User: The target is a thiamine-binding protein domain-containing protein from Deferribacterales, possibly just one domain of it, and the binder is a nanobody.

Target sequence: MSAMVFFSATPIGKEESVSKYVARVVKKIKESGFNWQLTPMGTIVEGENLKEVLNVVADAVEELKDCNRISISIKIDYRRDRKSGLDKKVESVMSKIEK

Starting nanobody: QVKLEESGGGSVQAGGSLRLSCAASGHIREILAMGWFRQVPGKEREGVARIIRADGSAWYADSVRDRFTISQDNAKNTVYLQMNSLKLEDTAIYYCTLREPVQDNEGRVEEVWGQGTQVTVSS

What does the site look like?

Expert: A helical stretch of the target, from Lys28 to Ser32, leads through a loop at Gly33 and Phe34 into a strand formed by Asn35, Trp36 and Gln37. Nearby are the loop residues Glu48 and Asn49, a helix bearing Lys51, Glu52, Asn55 and Asp59, and another bearing Leu86 and Asp87. The nanobody's CDR3 lies along the strand, CDR1 meets the Gly33 loop, and CDR2 faces the helical surface.

Numbering is sequential along each chain, without an antibody scheme. All structures and binding outcomes here are predicted by a computer model of the interface, not measured.

User: What does G107S do in the nanobody's CDR3?

Expert: It outperforms the starting design in silico and becomes the baseline. Gly107 already forms a backbone-to-backbone hydrogen bond with the target's Trp36. Serine keeps that bond and adds a small side chain that rests against the tryptophan.

Its neighbors also engage further: Glu106 reaches the target's Lys30 and makes a backbone hydrogen bond to Trp36, and Arg108 settles against Asn35, although Arg99 loses touch with Phe34. Serine is less flexible than glycine, so it may steady the loop along the strand.

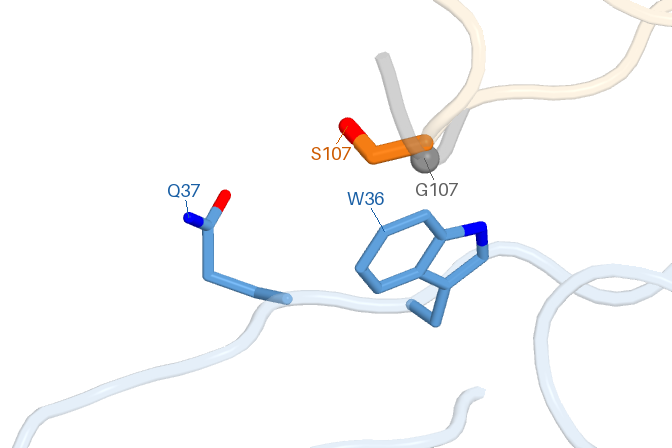
G107S beside the target's Trp36 and Gln37, with the old side chain in gray, the new one in orange and target residues in blue. Dashes in these pictures mark polar contacts in a single prediction; some don't hold up in repeat predictions, and the text doesn't count them.

User: What about S107D together with V109P?

Expert: The predicted loss is large, so Ser107 and Val109 stay. In the baseline, Ser107 engages the target's Trp36, while Val109 covers Gly33 and Phe34 and makes a backbone hydrogen bond to Asn35. This design cannot be placed reliably on the target. Proline lacks a backbone NH and aspartate brings a charge, so either might disturb the strand pairing.

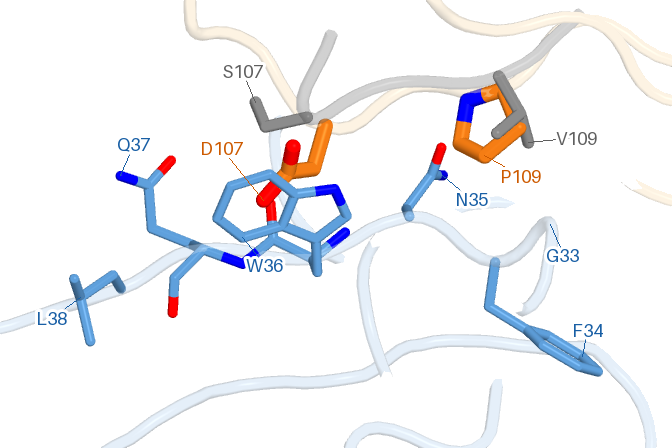
S107D and V109P near the target's Gly33 to Leu38, with the variant laid onto the earlier design's pose.

User: How does a design with W59H in CDR2 and R108I in CDR3 fare?

Expert: It underperforms the baseline by a wide margin in silico. The nanobody's Trp59 normally lies against the target's Asn49 and Glu52. Arg108 touches Asn35, hydrogen-bonds to Gln37 and the Trp36 backbone, and forms a salt bridge with Asp87. Histidine offers a smaller ring, and isoleucine cannot make those polar side-chain contacts. No dependable binding arrangement emerges, and the blame cannot be divided between the replacements.

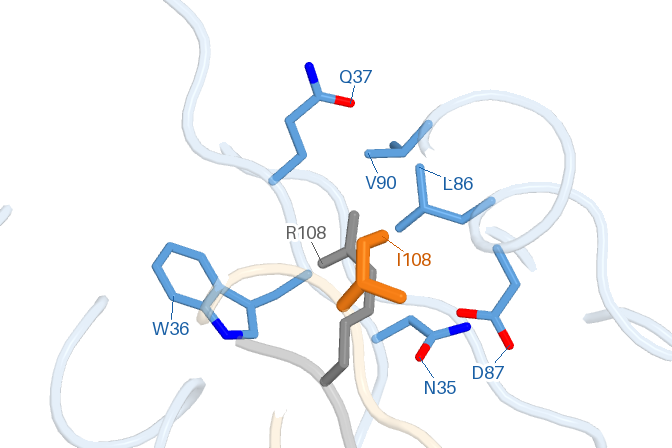
R108I with the target's Asn35, Trp36, Gln37, Leu86, Asp87 and Val90.

User: And A33R in CDR1?

Expert: The predicted effect is neutral, and the baseline keeps alanine. Ala33 only grazes the target's Ser32. Arginine hydrogen-bonds to the Ser32 backbone, leans on Phe34 and forms a salt bridge with Glu52, while the nanobody's Trp59 picks up Asn55. The chemistry looks suitable, but the nanobody's Arg50 already pairs with Glu52, which may limit the value of a second positive charge.

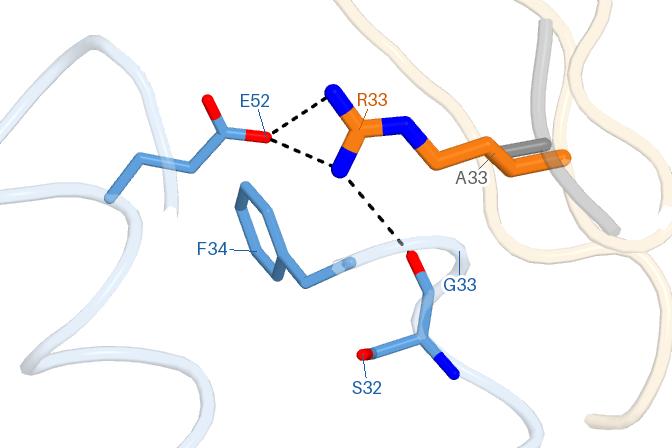
A33R with the target's Ser32, Gly33, Phe34 and Glu52.

User: What happens when W59H is paired with V109S?

Expert: The modelled interface deteriorates sharply, and the pair is dropped. His59 only brushes the target's Glu52, and Ser109 trades valine's contacts with Gly33, Phe34 and Asn35 for a hydrogen bond to Trp36.

The whole nanobody shifts. Its Glu30 and Leu32 now meet the target's Lys30, and its Glu44 reaches the Lys83 backbone. However, Leu32 leaves Gly33, and the salt bridges from Arg50 to Glu52 and from Asp55 to Lys28 break. Shrinking two nonpolar side chains at once may remove the support for the original orientation.

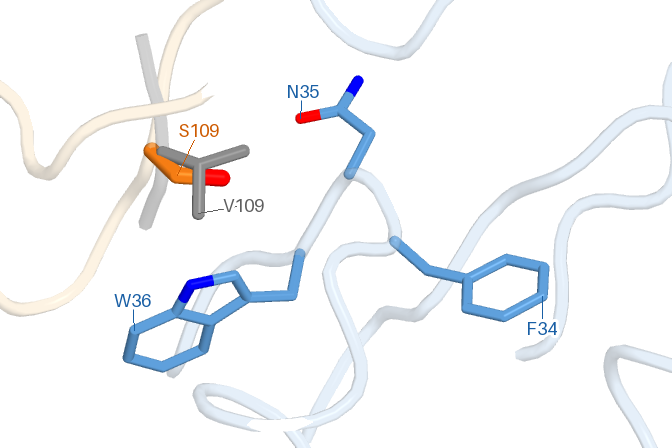
V109S with the target's Phe34, Asn35 and Trp36, the old binder laid onto the new pose.

User: What does D104N do in CDR3?

Expert: The modelled interface is essentially unchanged, so Asp104 stays. Neither aspartate nor asparagine makes lasting contact with the target, which probably explains why removing the charge matters so little.

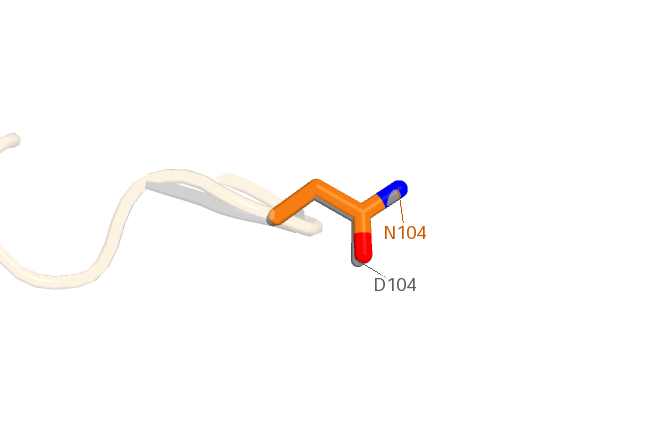
D104N, with no target residue close enough to be drawn.

User: What about W59R with R99H?

Expert: That combination is computed to be strongly unfavorable. The nanobody's Arg59 gives up tryptophan's contacts with the target's Asn49 and Glu52, turning instead to Asn55 and a salt bridge with Asp59. In CDR3, Arg99 sits against the target's Gly33 and hydrogen-bonds to its backbone, whereas the shorter histidine hardly reaches it.

The nanobody's Arg50 also abandons its salt bridge with Glu52 for Phe34 and the Ser32 backbone. The new contacts apparently do not make up for the lost ones, though either replacement could be responsible.

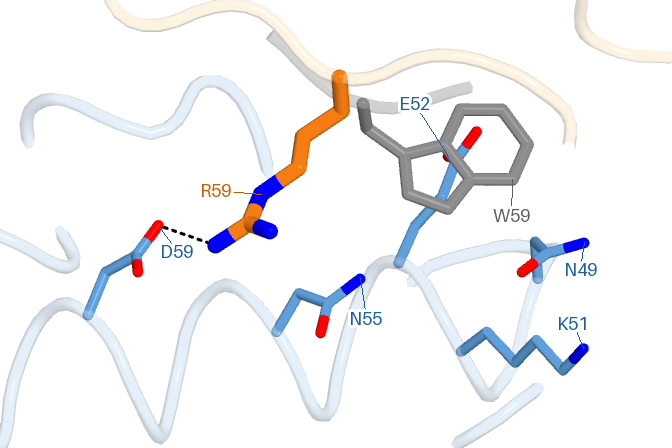
W59R with the target's Asn49, Lys51, Glu52, Asn55 and Asp59.

User: How does L32I in CDR1 compare with the baseline?

Expert: It brings a large predicted loss, and leucine is retained. Both side chains rest on the target's Gly33, so the contacts do not explain the result. Isoleucine branches closer to the backbone and might fit this loop less comfortably, but that is conjecture.

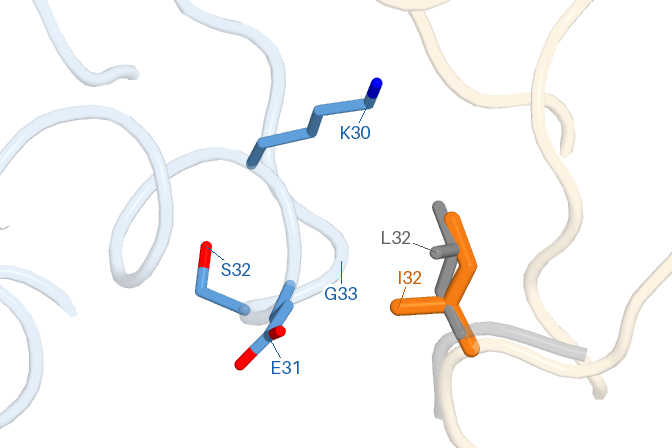
L32I with the target's Lys30, Glu31, Ser32 and Gly33.

User: And D55N with S57R, both in CDR2?

Expert: The design performs about level with the baseline in silico and is not adopted. Asn55 loses aspartate's salt bridge with the target's Lys28 and is left skimming it. Meanwhile Arg57 forms a salt bridge with the target's Asp59, which serine scarcely reaches. One charge pair replaces another, so the effects may cancel.

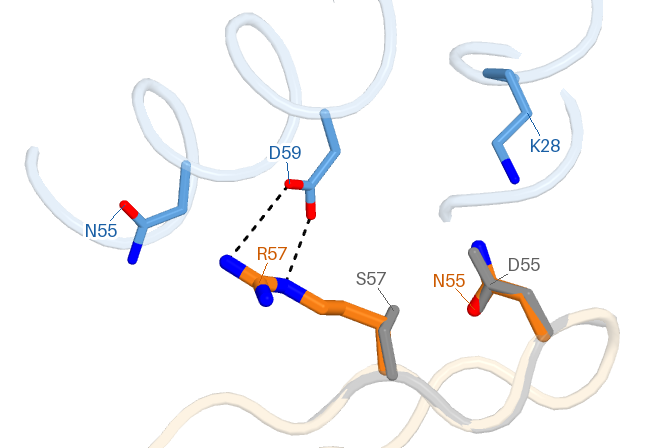
S57R and D55N with the target's Lys28, Asn55 and Asp59.

User: What does R108G do alone?

Expert: The predicted effect is strongly negative, with no trustworthy placement on the target, so arginine stays. Glycine removes the whole side chain from a residue that engages the target's Asn35, Trp36, Gln37 and Asp87, and it may loosen the loop too. Since this is a single replacement, it points to Arg108 as an anchor.

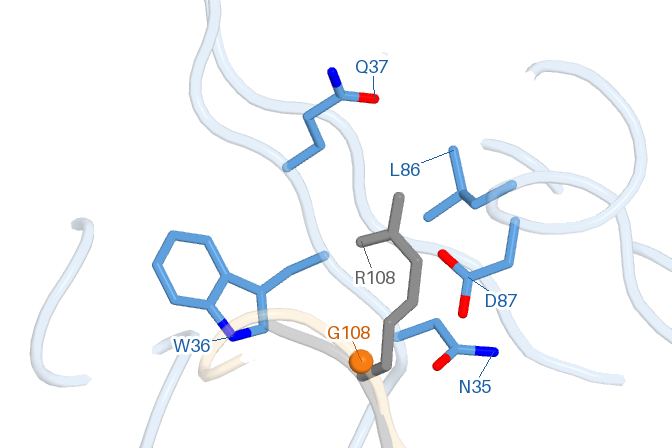
R108G with the target's Asn35, Trp36, Gln37, Leu86 and Asp87.

User: And W59N alone?

Expert: It underperforms the baseline in silico and is set aside. Tryptophan's broad ring covers the target's Asn49 and Glu52, while asparagine makes only glancing contact with Glu52 and Asn55. The nanobody's Arg50 gains a contact with Phe34, apparently without compensating. Although this patch is polar, it seems to suit a large, flat side chain.

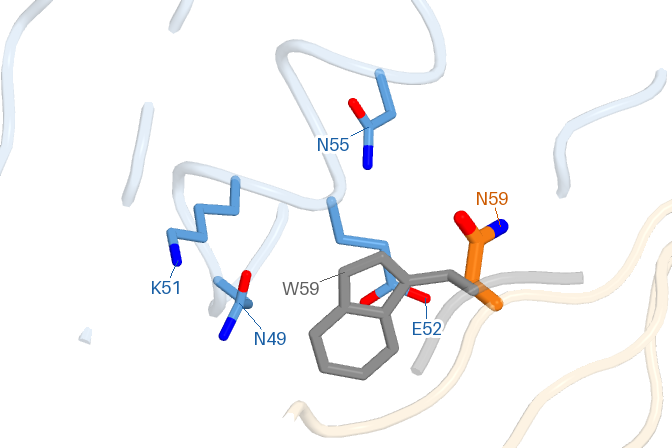
W59N with the target's Asn49, Lys51, Glu52 and Asn55.

User: What about E106D in CDR3?

Expert: There is no appreciable predicted gain or loss, and Glu106 remains. Like glutamate, aspartate lies against the target's Lys30, forms a salt bridge with it and keeps the backbone hydrogen bond to Trp36. Lysine's flexibility probably accommodates either length of acid.

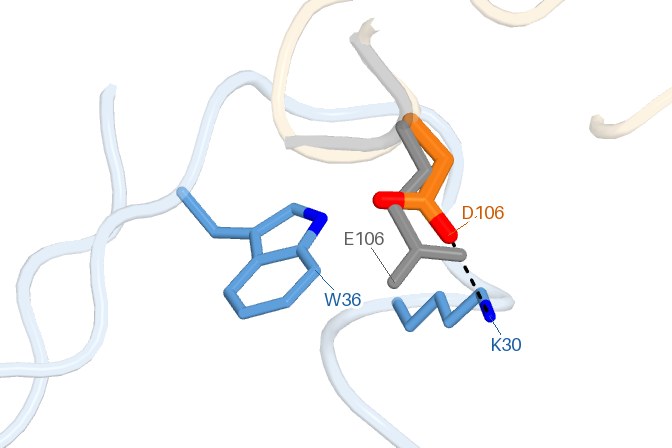
E106D with the target's Lys30 and Trp36.

User: What happens when A33R is combined with S57K?

Expert: The modelled interface improves, and both replacements enter the baseline. Where alanine just grazes the target's Ser32, Arg33 hydrogen-bonds to its backbone, lies over Gly33 and Phe34, and forms a salt bridge with Glu52. Lys57 extends beyond serine's reach to rest against the target's Asp59, though without a defined salt bridge.

The nanobody's Ile52 gains contact with the target's Glu31, and Trp59 with Asn55, while Asp55 comes near the like charge of Glu31. Two long, positive side chains plausibly suit this acidic helix. A33R is neutral alone and S57K is not tested alone, so the predicted gain belongs to the pair.

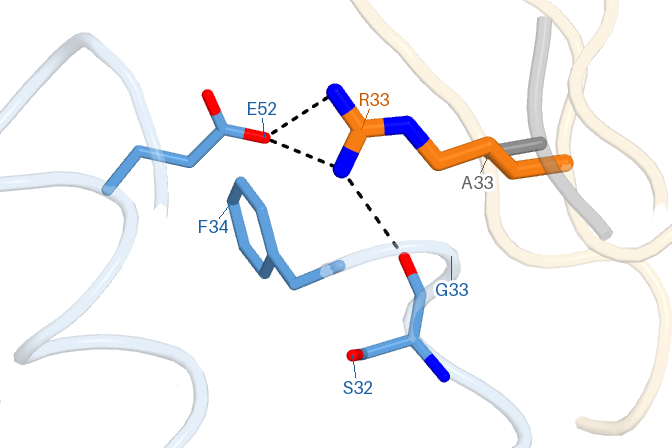
A33R with the target's Ser32, Gly33, Phe34 and Glu52.

User: What does V102E do in CDR3?

Expert: Its computed effect is negligible against the new baseline, which keeps valine. Neither side chain holds a contact with the target. The nanobody's Ser107 gains a hydrogen bond to the target's Trp36 backbone, with no evident benefit.

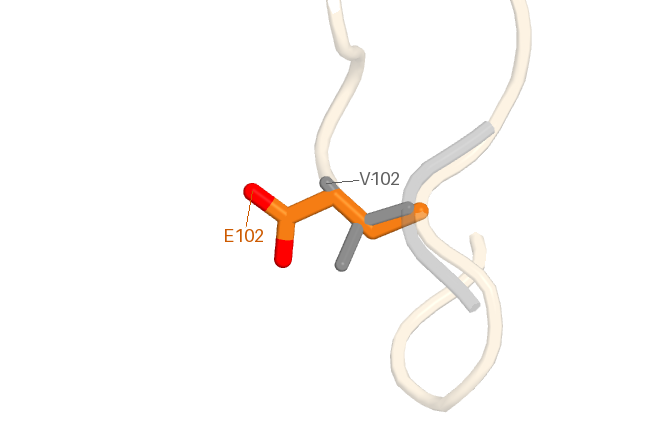
V102E, with no target residue near enough to be shown.

User: And E100Q in the same loop?

Expert: It matches the baseline in silico, more or less, and Glu100 stays. Neither glutamate nor glutamine engages the target consistently, so the charge here seems to contribute little.

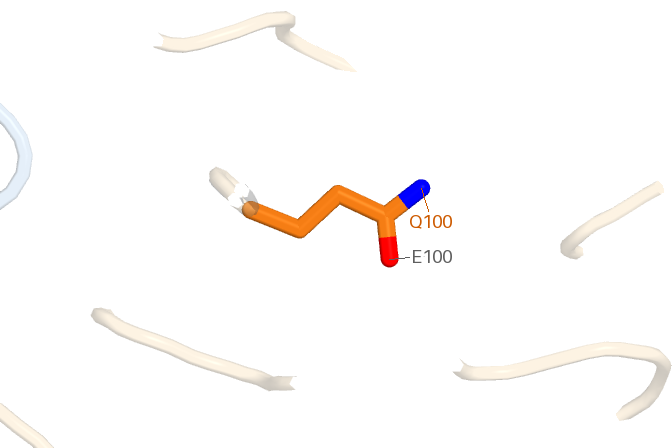
E100Q, with no target residue within drawing range.

User: How does S107T with R108Y fare?

Expert: The predicted loss is severe, and neither replacement is kept. Thr107 preserves serine's backbone bond and side-chain contact with the target's Trp36. Tyr108, however, retains only the contact with Asn35, losing Leu86, the hydrogen bonds to Trp36 and Gln37, and the salt bridge with Asp87. The contacts implicate the missing arginine, in line with R108G, although a cost from threonine cannot be excluded.

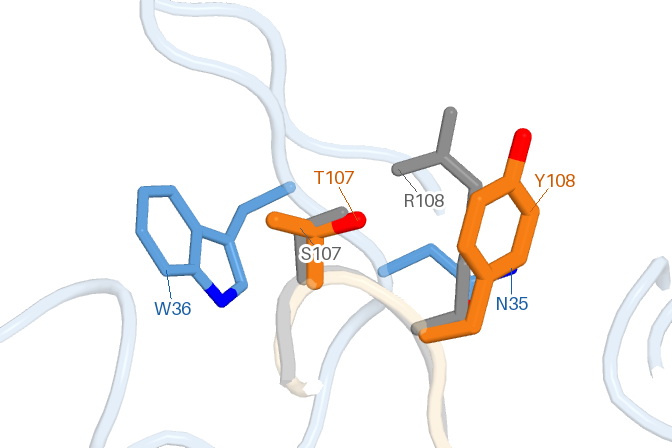
R108Y and S107T with the target's Asn35 and Trp36, the old binder laid onto the new pose.

User: Which design is best overall?

Expert: The one carrying G107S, A33R and S57K. It far outperforms the starting nanobody in silico, and its predicted interface is moderately confident.

Final nanobody: QVKLEESGGGSVQAGGSLRLSCAASGHIREILRMGWFRQVPGKEREGVARIIRADGKAWYADSVRDRFTISQDNAKNTVYLQMNSLKLEDTAIYYCTLREPVQDNESRVEEVWGQGTQVTVSS

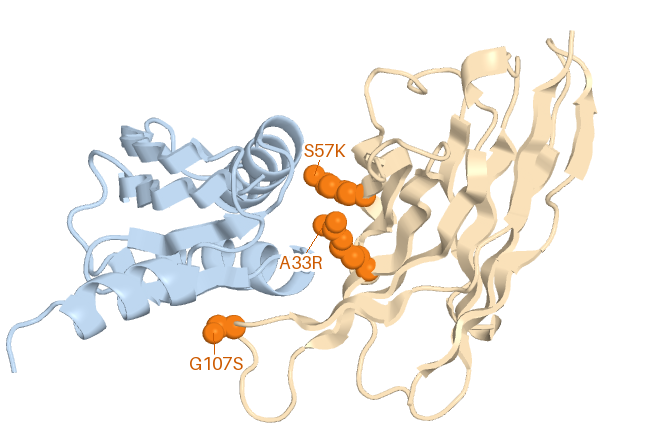
The whole final complex, with the target in pale blue, the binder in pale orange and the side chains that differ from the start as orange spheres.

User: So what does this target want from a binder?

Expert: The predictions favor a CDR3 that hydrogen-bonds along the target's strand at Asn35 and Trp36. That means serine over glycine at nanobody position 107, either acid at 106 facing Lys30, and arginine at 108 reaching Gln37 and Asp87. Around the target's Gly33, they favor leucine at 32. Arg99 and Val109 also look worth keeping, although they are replaced only alongside other residues.

On the helical face, the predictions favor tryptophan's broad ring at 59, and Arg33 together with Lys57 toward the target's Glu52 and Asp59. The best design also keeps salt bridges from the nanobody's Arg50, Asp55 and Asp62 to Glu52, Lys28 and Lys51, respectively.

They argue against removing Arg108, shrinking Trp59, or treating isoleucine as equivalent to Leu32. The replacements tried at 100, 102 and 104, which lack stable target contacts, make little predicted difference.